A minibinder for mouse complement C1q subunit B

Our target is the C1q domain of mouse complement C1q subcomponent subunit B: GATQKVAFSALRTINSPLRPNQVIRFEKVITNANENYEPRNGKFTCKVPGLYYFTYHASSRGNLCVNLVRGRDRDSMQKVVTFCDYAQNTFQVTTGGVVLKLEQEEVVHLQATDKNSLLGIEGANSIFTGFLLFPDMDA

We start from this helical minibinder of 86 residues: MSEKDEKELRKALSELVFDFQQLAEDDDIDIDKINTPETIREFLDAVEKALDEYLDKAKREGNEKDIAAIRYMQRLARRIREILRQ

Predicted complex (target, then binder):
């Protein structure tokens, strides 16, 4: 097999208000090797089964809770981890991360909650990153 | 239409399609087929009508987050129409 380069990092710079349970779209691609991340909808789709690392760094000026979710379709998404930060009108960076074993065609994305004071502007970046650590090797 | 206006239009349309898909739970909207002034206007006509209905529902429920999102989408739709008139 060939070396598989699965990695993405994408910024959020759009001004759209977030609704609870909405996919958080990170539309400005820095890296999208193998193009498993879709910036038009903010979703990563696993094509190479294996162990993956996902992390995010989110600028916030308020209360922010972010879910990282996985599943095969909208009705089967499961919350894997939730990271929260409660701010009293201070600017801060909230982060989270997890290692996941993914099957082919599993989708991962970040999800908004009712605490959604997320910034995505110049000078206050918010970023979603993921990459393959170890593919499943059965041969 | 200028290159700058076309880029602004495509960015606004992408935001509108994505946000509306989330609100309507409609994964079947294919932005690649919304690619001429005529198909854009047809899309905007349908979306604006649906947004009026969603706005009424959000107001009845006191759902301030939905109200803000819907009004933003309405502004995107107006901006797209404005660009198309040029």
């Amino acid at each position: 097999g060939a070396t598989q380069k699965v990695a993405f990092s994408a910024l959020r710079t759009i001004n759209s208000p977030l609704r609870p349970n909405q996919v958080i779209r990170f539309e400005k691609v820095i890296t999208n090797a193998n193009e498993n991340y879709e910036p038009r909808n903010g979703k990563f789709t696993c094509k190479v089964p294996g162990l993956y690392y996902f992390t995010y760094h989110a600028s916030s000026r308020g209360n922010l809770c972010v879910n990282l979710v996985r599943g095969r379709d909208r009705d089967s998404m499961q919350k894997v981890v939730t990271f929260c930060d409660y701010a009293q009108n201070t600017f801060q960076v909230t982060t989270g991360g997890v290692v996941l074993k993914l099957e082919q065609e599993e989708v991962v994305h970040l999800q908004a909650t009712d605490k959604n004071s997320l910034l995505g502007i110049e000078g206050a970046n918010s970023i979603f990153t993921g990459f393959l650590l170890f593919p499943d090797m059965d041969a | 239409m200028s290159e700058k206006d076309e880029k602004e239009l495509r960015k606004a349309l992408s935001e509108l399609v994505f946000d509306f898909q989330q609100l309507a739970e409609d994964d079947d909207i294919d932005i690649d087929k919304i690619n001429t002034p005529e198909t854009i206007r047809e899309f905007l006509d349908a979306v604006e009508k649906a947004l009026d209905e969603y706005l009424d529902k959000a107001k009845r429920e006191g759902n301030e987050k939905d109200i803000a999102a819907i009004r933003y989408m309405q502004r995107l739709a107006r901006r797209i129409r404005e660009i198309l008139r040029q």

The site is made of target loops. Binder helix 1 lies across target I14, S16, R19, Q22, V23, R25 and N41. In the binder loop that follows, D27 and D32 form salt bridges with target R74 and R40, while helix 3 meets target N15, S16, P17, R19, P20 and N116. Every structure and binding effect here is a computational prediction, with nothing measured. We compare each mutant with the baseline, meaning the best design so far.

1. We begin with F18W in binder helix 1. Of the two, baseline and mutant, the better predicted binder is the baseline. Like phenylalanine, tryptophan rests against target V23, R25 and N41. But binder Q22 stops packing against target V23, and binder D32 loses its salt bridge to target R40. The larger ring may fit only at its neighbours' expense, and F18 stays.

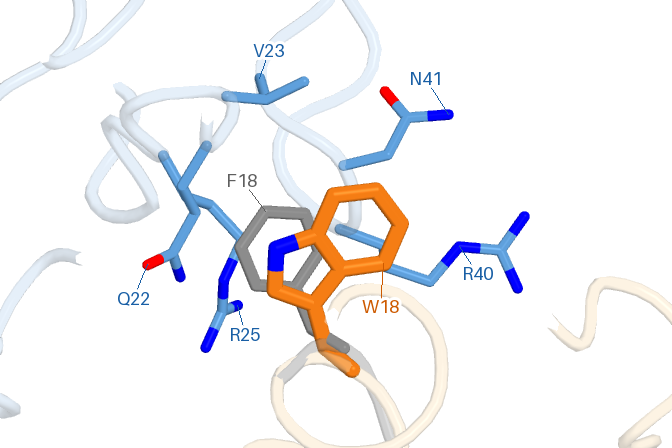
F18W near target V23, R25, R40 and N41, with the old side chain gray, the new one orange and target residues blue. Here and below, any dashes link polar atoms that lie close in one sampled model; a bond that most other predictions lack is treated as absent in the text.

2. Next is Q21T, also in helix 1. All told, this mutant is predicted to bind about as well as the baseline. Neither side chain keeps up a contact with the target, which probably explains the indifference. We keep Q21.

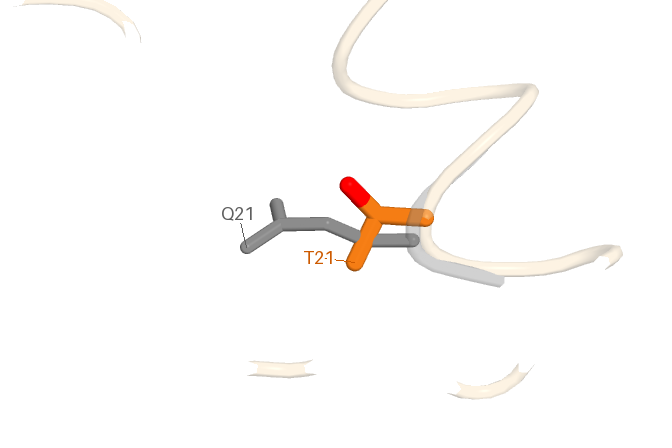
Q21T, with no target residue close enough to be drawn.

3. Now we combine E15T and F18N in helix 1 with K65D in helix 3. Per the model, this probably lowers affinity a great deal. In the baseline, E15 touches target I14 and hydrogen-bonds to S16, F18 covers target V23, R25 and N41, and K65 meets target P20 and N116. The mutant cannot be placed on the target with confidence, so we have no new contacts to read and no single mutation to blame. None is kept.

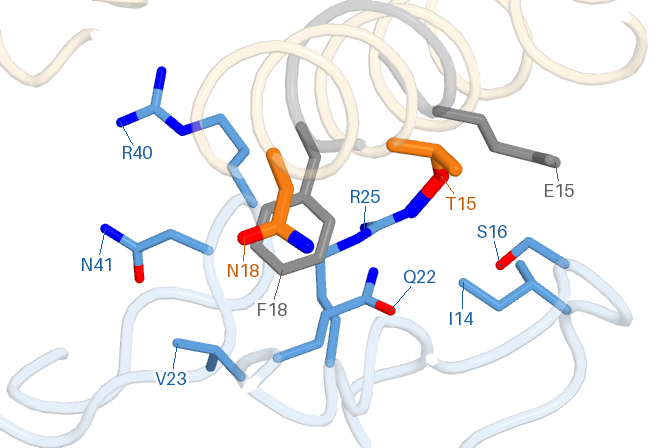
F18N and E15T, with target I14, S16, V23, R25 and N41.

4. E53K reverses a charge in binder helix 2. We expect this mutant to show binding on par with the baseline. Neither glutamate nor lysine steadily touches the target here. Elsewhere, binder Q22 gains a backbone hydrogen bond to target R19, with no evident benefit, and the baseline stands.

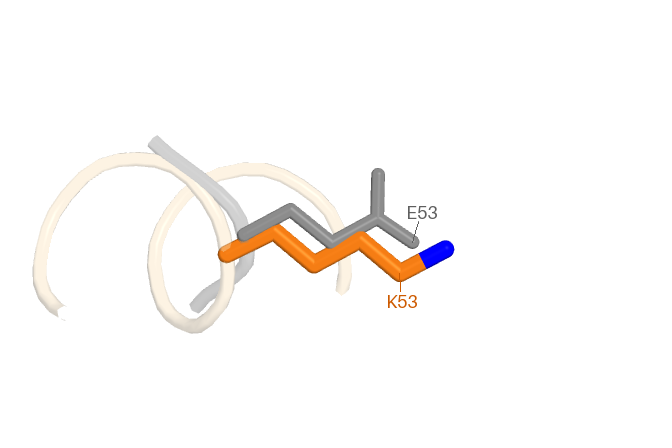
E53K, with no target residue near enough to appear.

5. Back in helix 1, we try E15Q. Between baseline and mutant, the prediction favors the baseline. Glutamate packs against target I14 and hydrogen-bonds to S16, whereas glutamine bonds to the backbone of target T13, and the binder sits in a different pose. The loss may therefore reflect the changed placement as much as the swap of acid for amide. We carry on with E15.

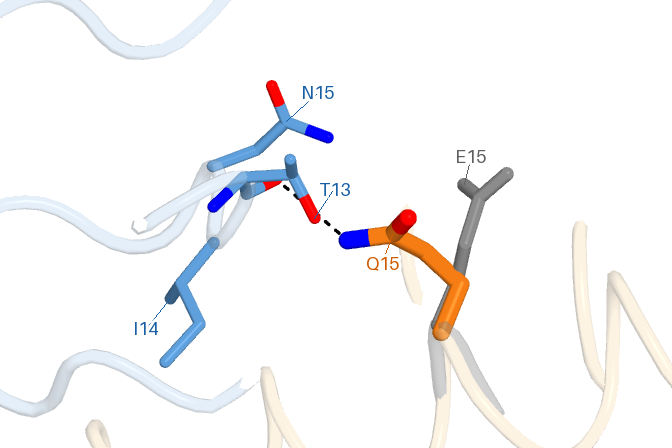
E15Q near target T13, I14 and N15, with the old binder laid onto the new pose.

6. F18Q replaces an aromatic ring in helix 1 with a flexible amide. All told, the mutant binds more weakly in the model. Glutamine still touches target R25 and N41, and it reaches R40 and hydrogen-bonds to its backbone, but it leaves V23. A polar bond seems a poor trade for a broad nonpolar face against that valine, so F18 remains.

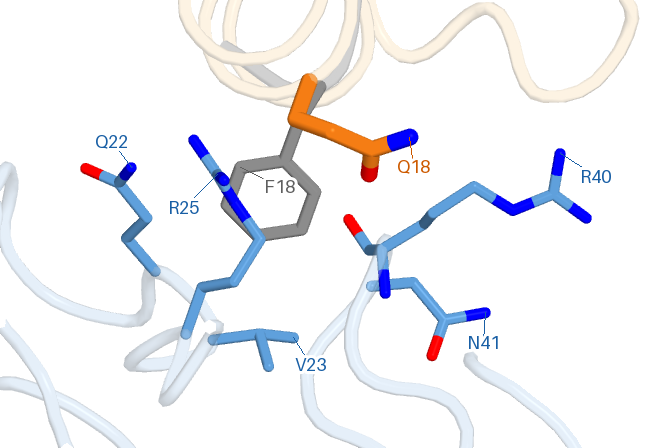
F18Q among target V23, R25, R40 and N41.

7. We move to helix 3 for Y72S. According to the model, it probably reduces affinity. Tyrosine spans target N15, S16 and P17, while the small serine reaches only P17. The likely cost is lost coverage of this loop, which a new backbone hydrogen bond from binder Q22 to target R19 does not make up. Y72 stays.

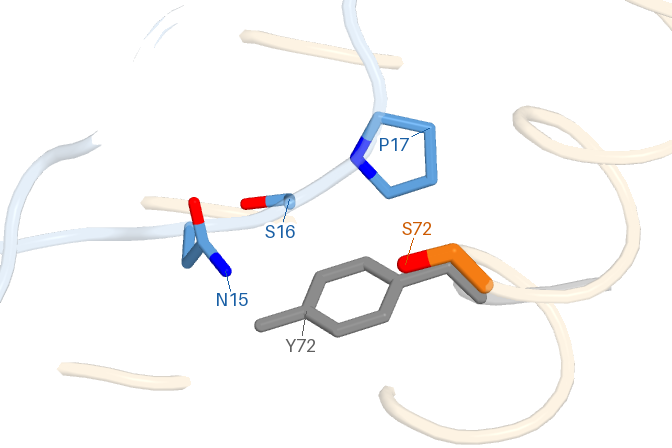
Y72S beside target N15, S16 and P17.

8. Also in helix 3 is K65Y. This mutant is expected to show stronger binding than the baseline. Lysine lies against target P20 and N116 and hydrogen-bonds to N116. Tyrosine keeps P20 but turns to target D114, packing against it and bonding to its backbone. A rigid ring plausibly suits the proline surface while still offering a polar tip. Binder Q22 also gains the backbone bond to target R19, though that brought no benefit with E53K. K65Y enters the baseline.

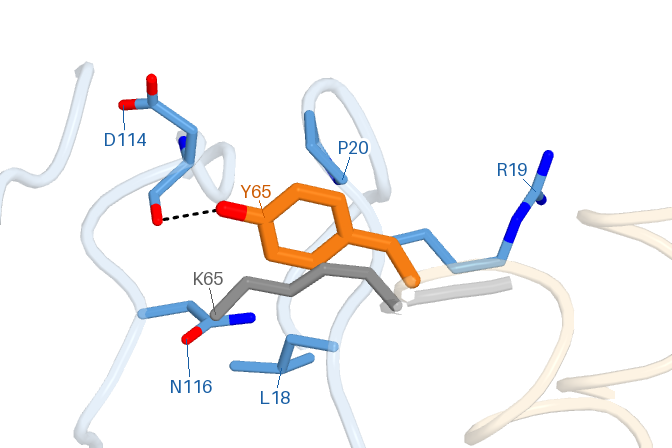
K65Y with target R19, P20, D114 and N116.

9. S14W puts a large ring into helix 1. Of the two designs, the baseline is computed to be the better binder. Serine only grazes target R25, and tryptophan instead leans on target R40. Binder Y72 picks up target N15, while binder Q22 loses its backbone bond to target R19. Perhaps the bulk disturbs how the helix is seated, and we retain S14.

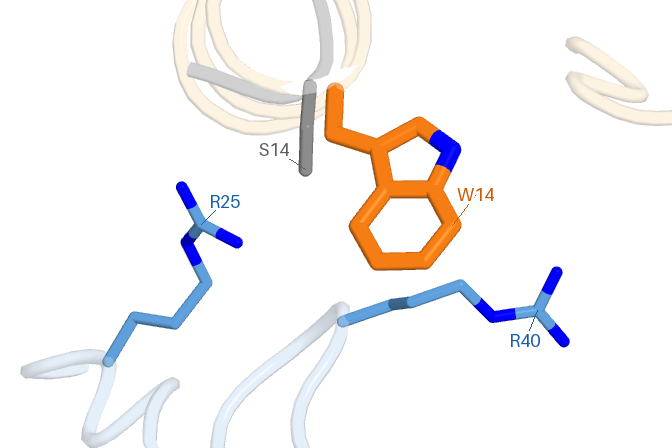
S14W near target R25 and R40.

10. E15S shortens the next side chain along. Overall, predicted binding is about the same. In this baseline glutamate just packs against target I14, and serine exchanges that for a hydrogen bond to target R25. The backbone bond between binder Q22 and target R19 also goes. Gains and losses may roughly cancel, and the baseline is unchanged.

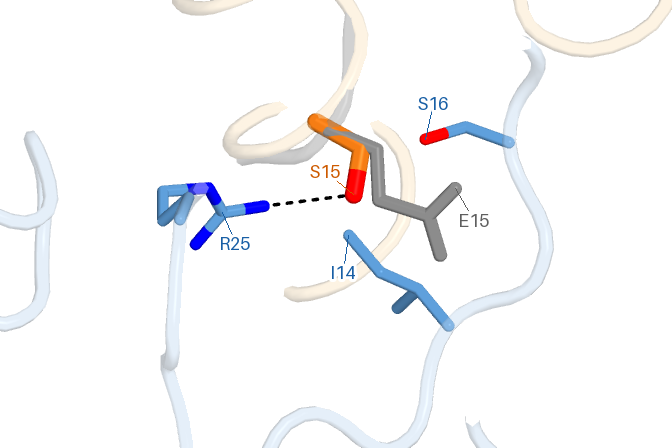
E15S with target I14, S16 and R25.

11. Here we take Q22T in binder helix 1 with Y65N and Y72W in helix 3. Per the model, affinity probably falls sharply. T22 keeps target R19 and Q22 but lacks glutamine's bond to the V23 backbone, and binder F18 loses V23 too. N65 holds target P20 but trades D114 for a bond to N116. W72 adds target N15 and a bond to S16, which binder E15 now engages as well. The losses at V23 and D114 may outweigh these gains, but we cannot separate the mutations. All are dropped.

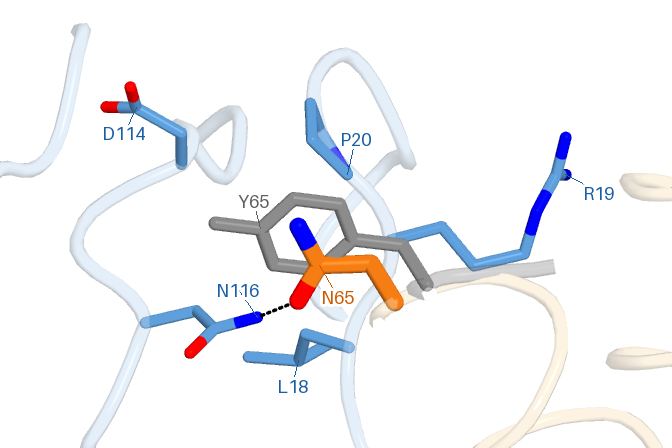
Y65N with target R19, P20, D114 and N116.

12. We try E15Q again, now on the baseline carrying Y65. The mutant is predicted to show stronger binding than that baseline. Glutamate touches only target I14, whereas glutamine packs against I14 and S16 and hydrogen-bonds to S16 and R25. An amide both donates and accepts hydrogen bonds, which may help it link these residues. Recall that this mutation earlier changed the pose and fared worse. The backgrounds differ only at binder position 65, so Y65 may steady a placement that suits glutamine. Q15 is carried forward.

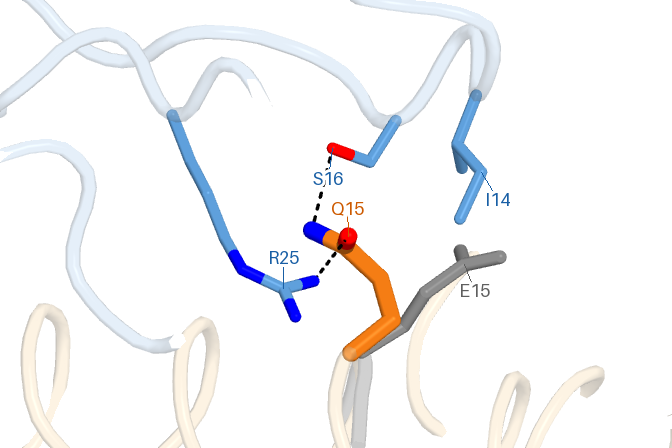
E15Q beside target I14, S16 and R25.

13. Now come S14D in helix 1, I31V in the following loop and A68E in helix 3. Of baseline and mutant, the better predicted binder is the mutant. Binder position 14 gives up a hydrogen bond to target R25 and settles against R40. V31 touches target R40 as isoleucine did, and E68 touches target P17 as alanine did. Added negative charge may suit this arginine-rich site, but no new salt bridge appears, and no mutation can take the credit alone. All three join the baseline.

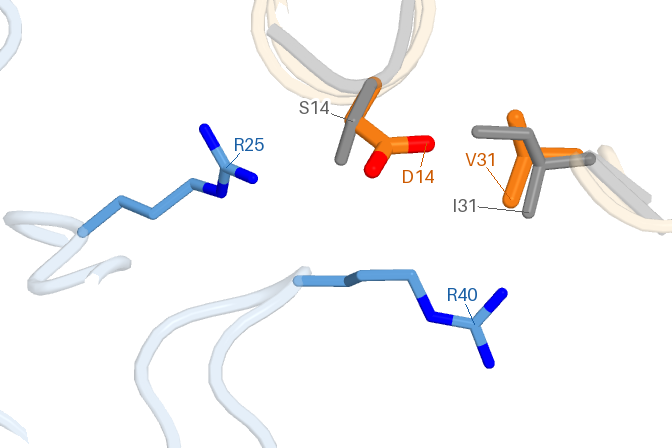
S14D and I31V near target R25 and R40.

14. We then combine Q15E and F18N in helix 1 with E68A in helix 3. All told, the mutant is modelled to bind more weakly. E15 keeps target I14 and the bond to S16 but loses the bond to R25. N18 touches target R25 and bonds to the R40 backbone, leaving V23 and N41, while A68 still meets target P17. Elsewhere, binder D19 gains bonds to target S16 and Q22, and binder Y72 reaches N15, but binder K11 leaves target I14 and binder Q22 loses its bond to R19. The loss of the ring echoes F18Q, though the other mutations may contribute. The baseline holds.

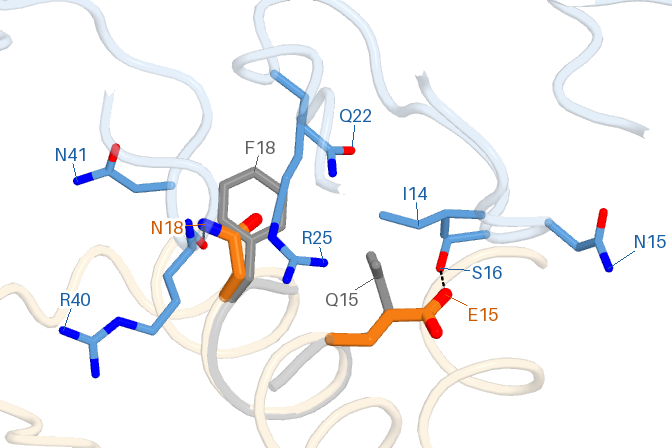
F18N and Q15E with target I14, S16, R25, R40 and N41.

The best design is thus mutant 13, which carries S14D, E15Q, I31V, K65Y and A68E. It has a confidently modelled interface and is predicted to bind far better than the start: MSEKDEKELRKALDQLVFDFQQLAEDDDIDVDKINTPETIREFLDAVEKALDEYLDKAKREGNEYDIEAIRYMQRLARRIREILRQ

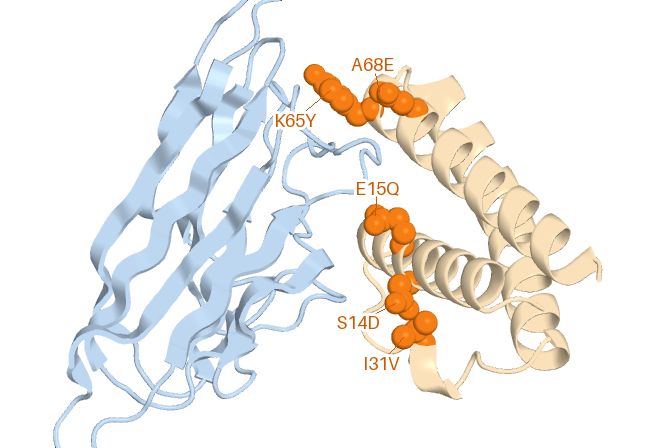
The whole final complex, with the target pale blue, the binder pale orange and side chains that differ from the start as orange spheres.

So what does this target want? On binder helix 1, the predictions favor phenylalanine at 18 over target V23, R25 and N41, and, with Y65 present, glutamine at 15 linking target I14, S16 and R25. Glutamine at binder position 22 reaches the target V23 backbone, though it is never changed alone. On helix 3, they favor tyrosines beside prolines: binder Y65 at target P20 and D114, and binder Y72 at target S16 and P17.

Around these, the favored design sets acids against arginines, with binder D27, D32 and D66 bridging to target R74, R40 and R19, although no mutation tests these acids directly. Binder D14, V31 and E68 are supported only as a group. The predictions argue against tryptophan at binder position 14 or 18, and against trading the rings at 18 and 72 for smaller polar side chains, while the changes at 21 and 53, off the interface, make little difference.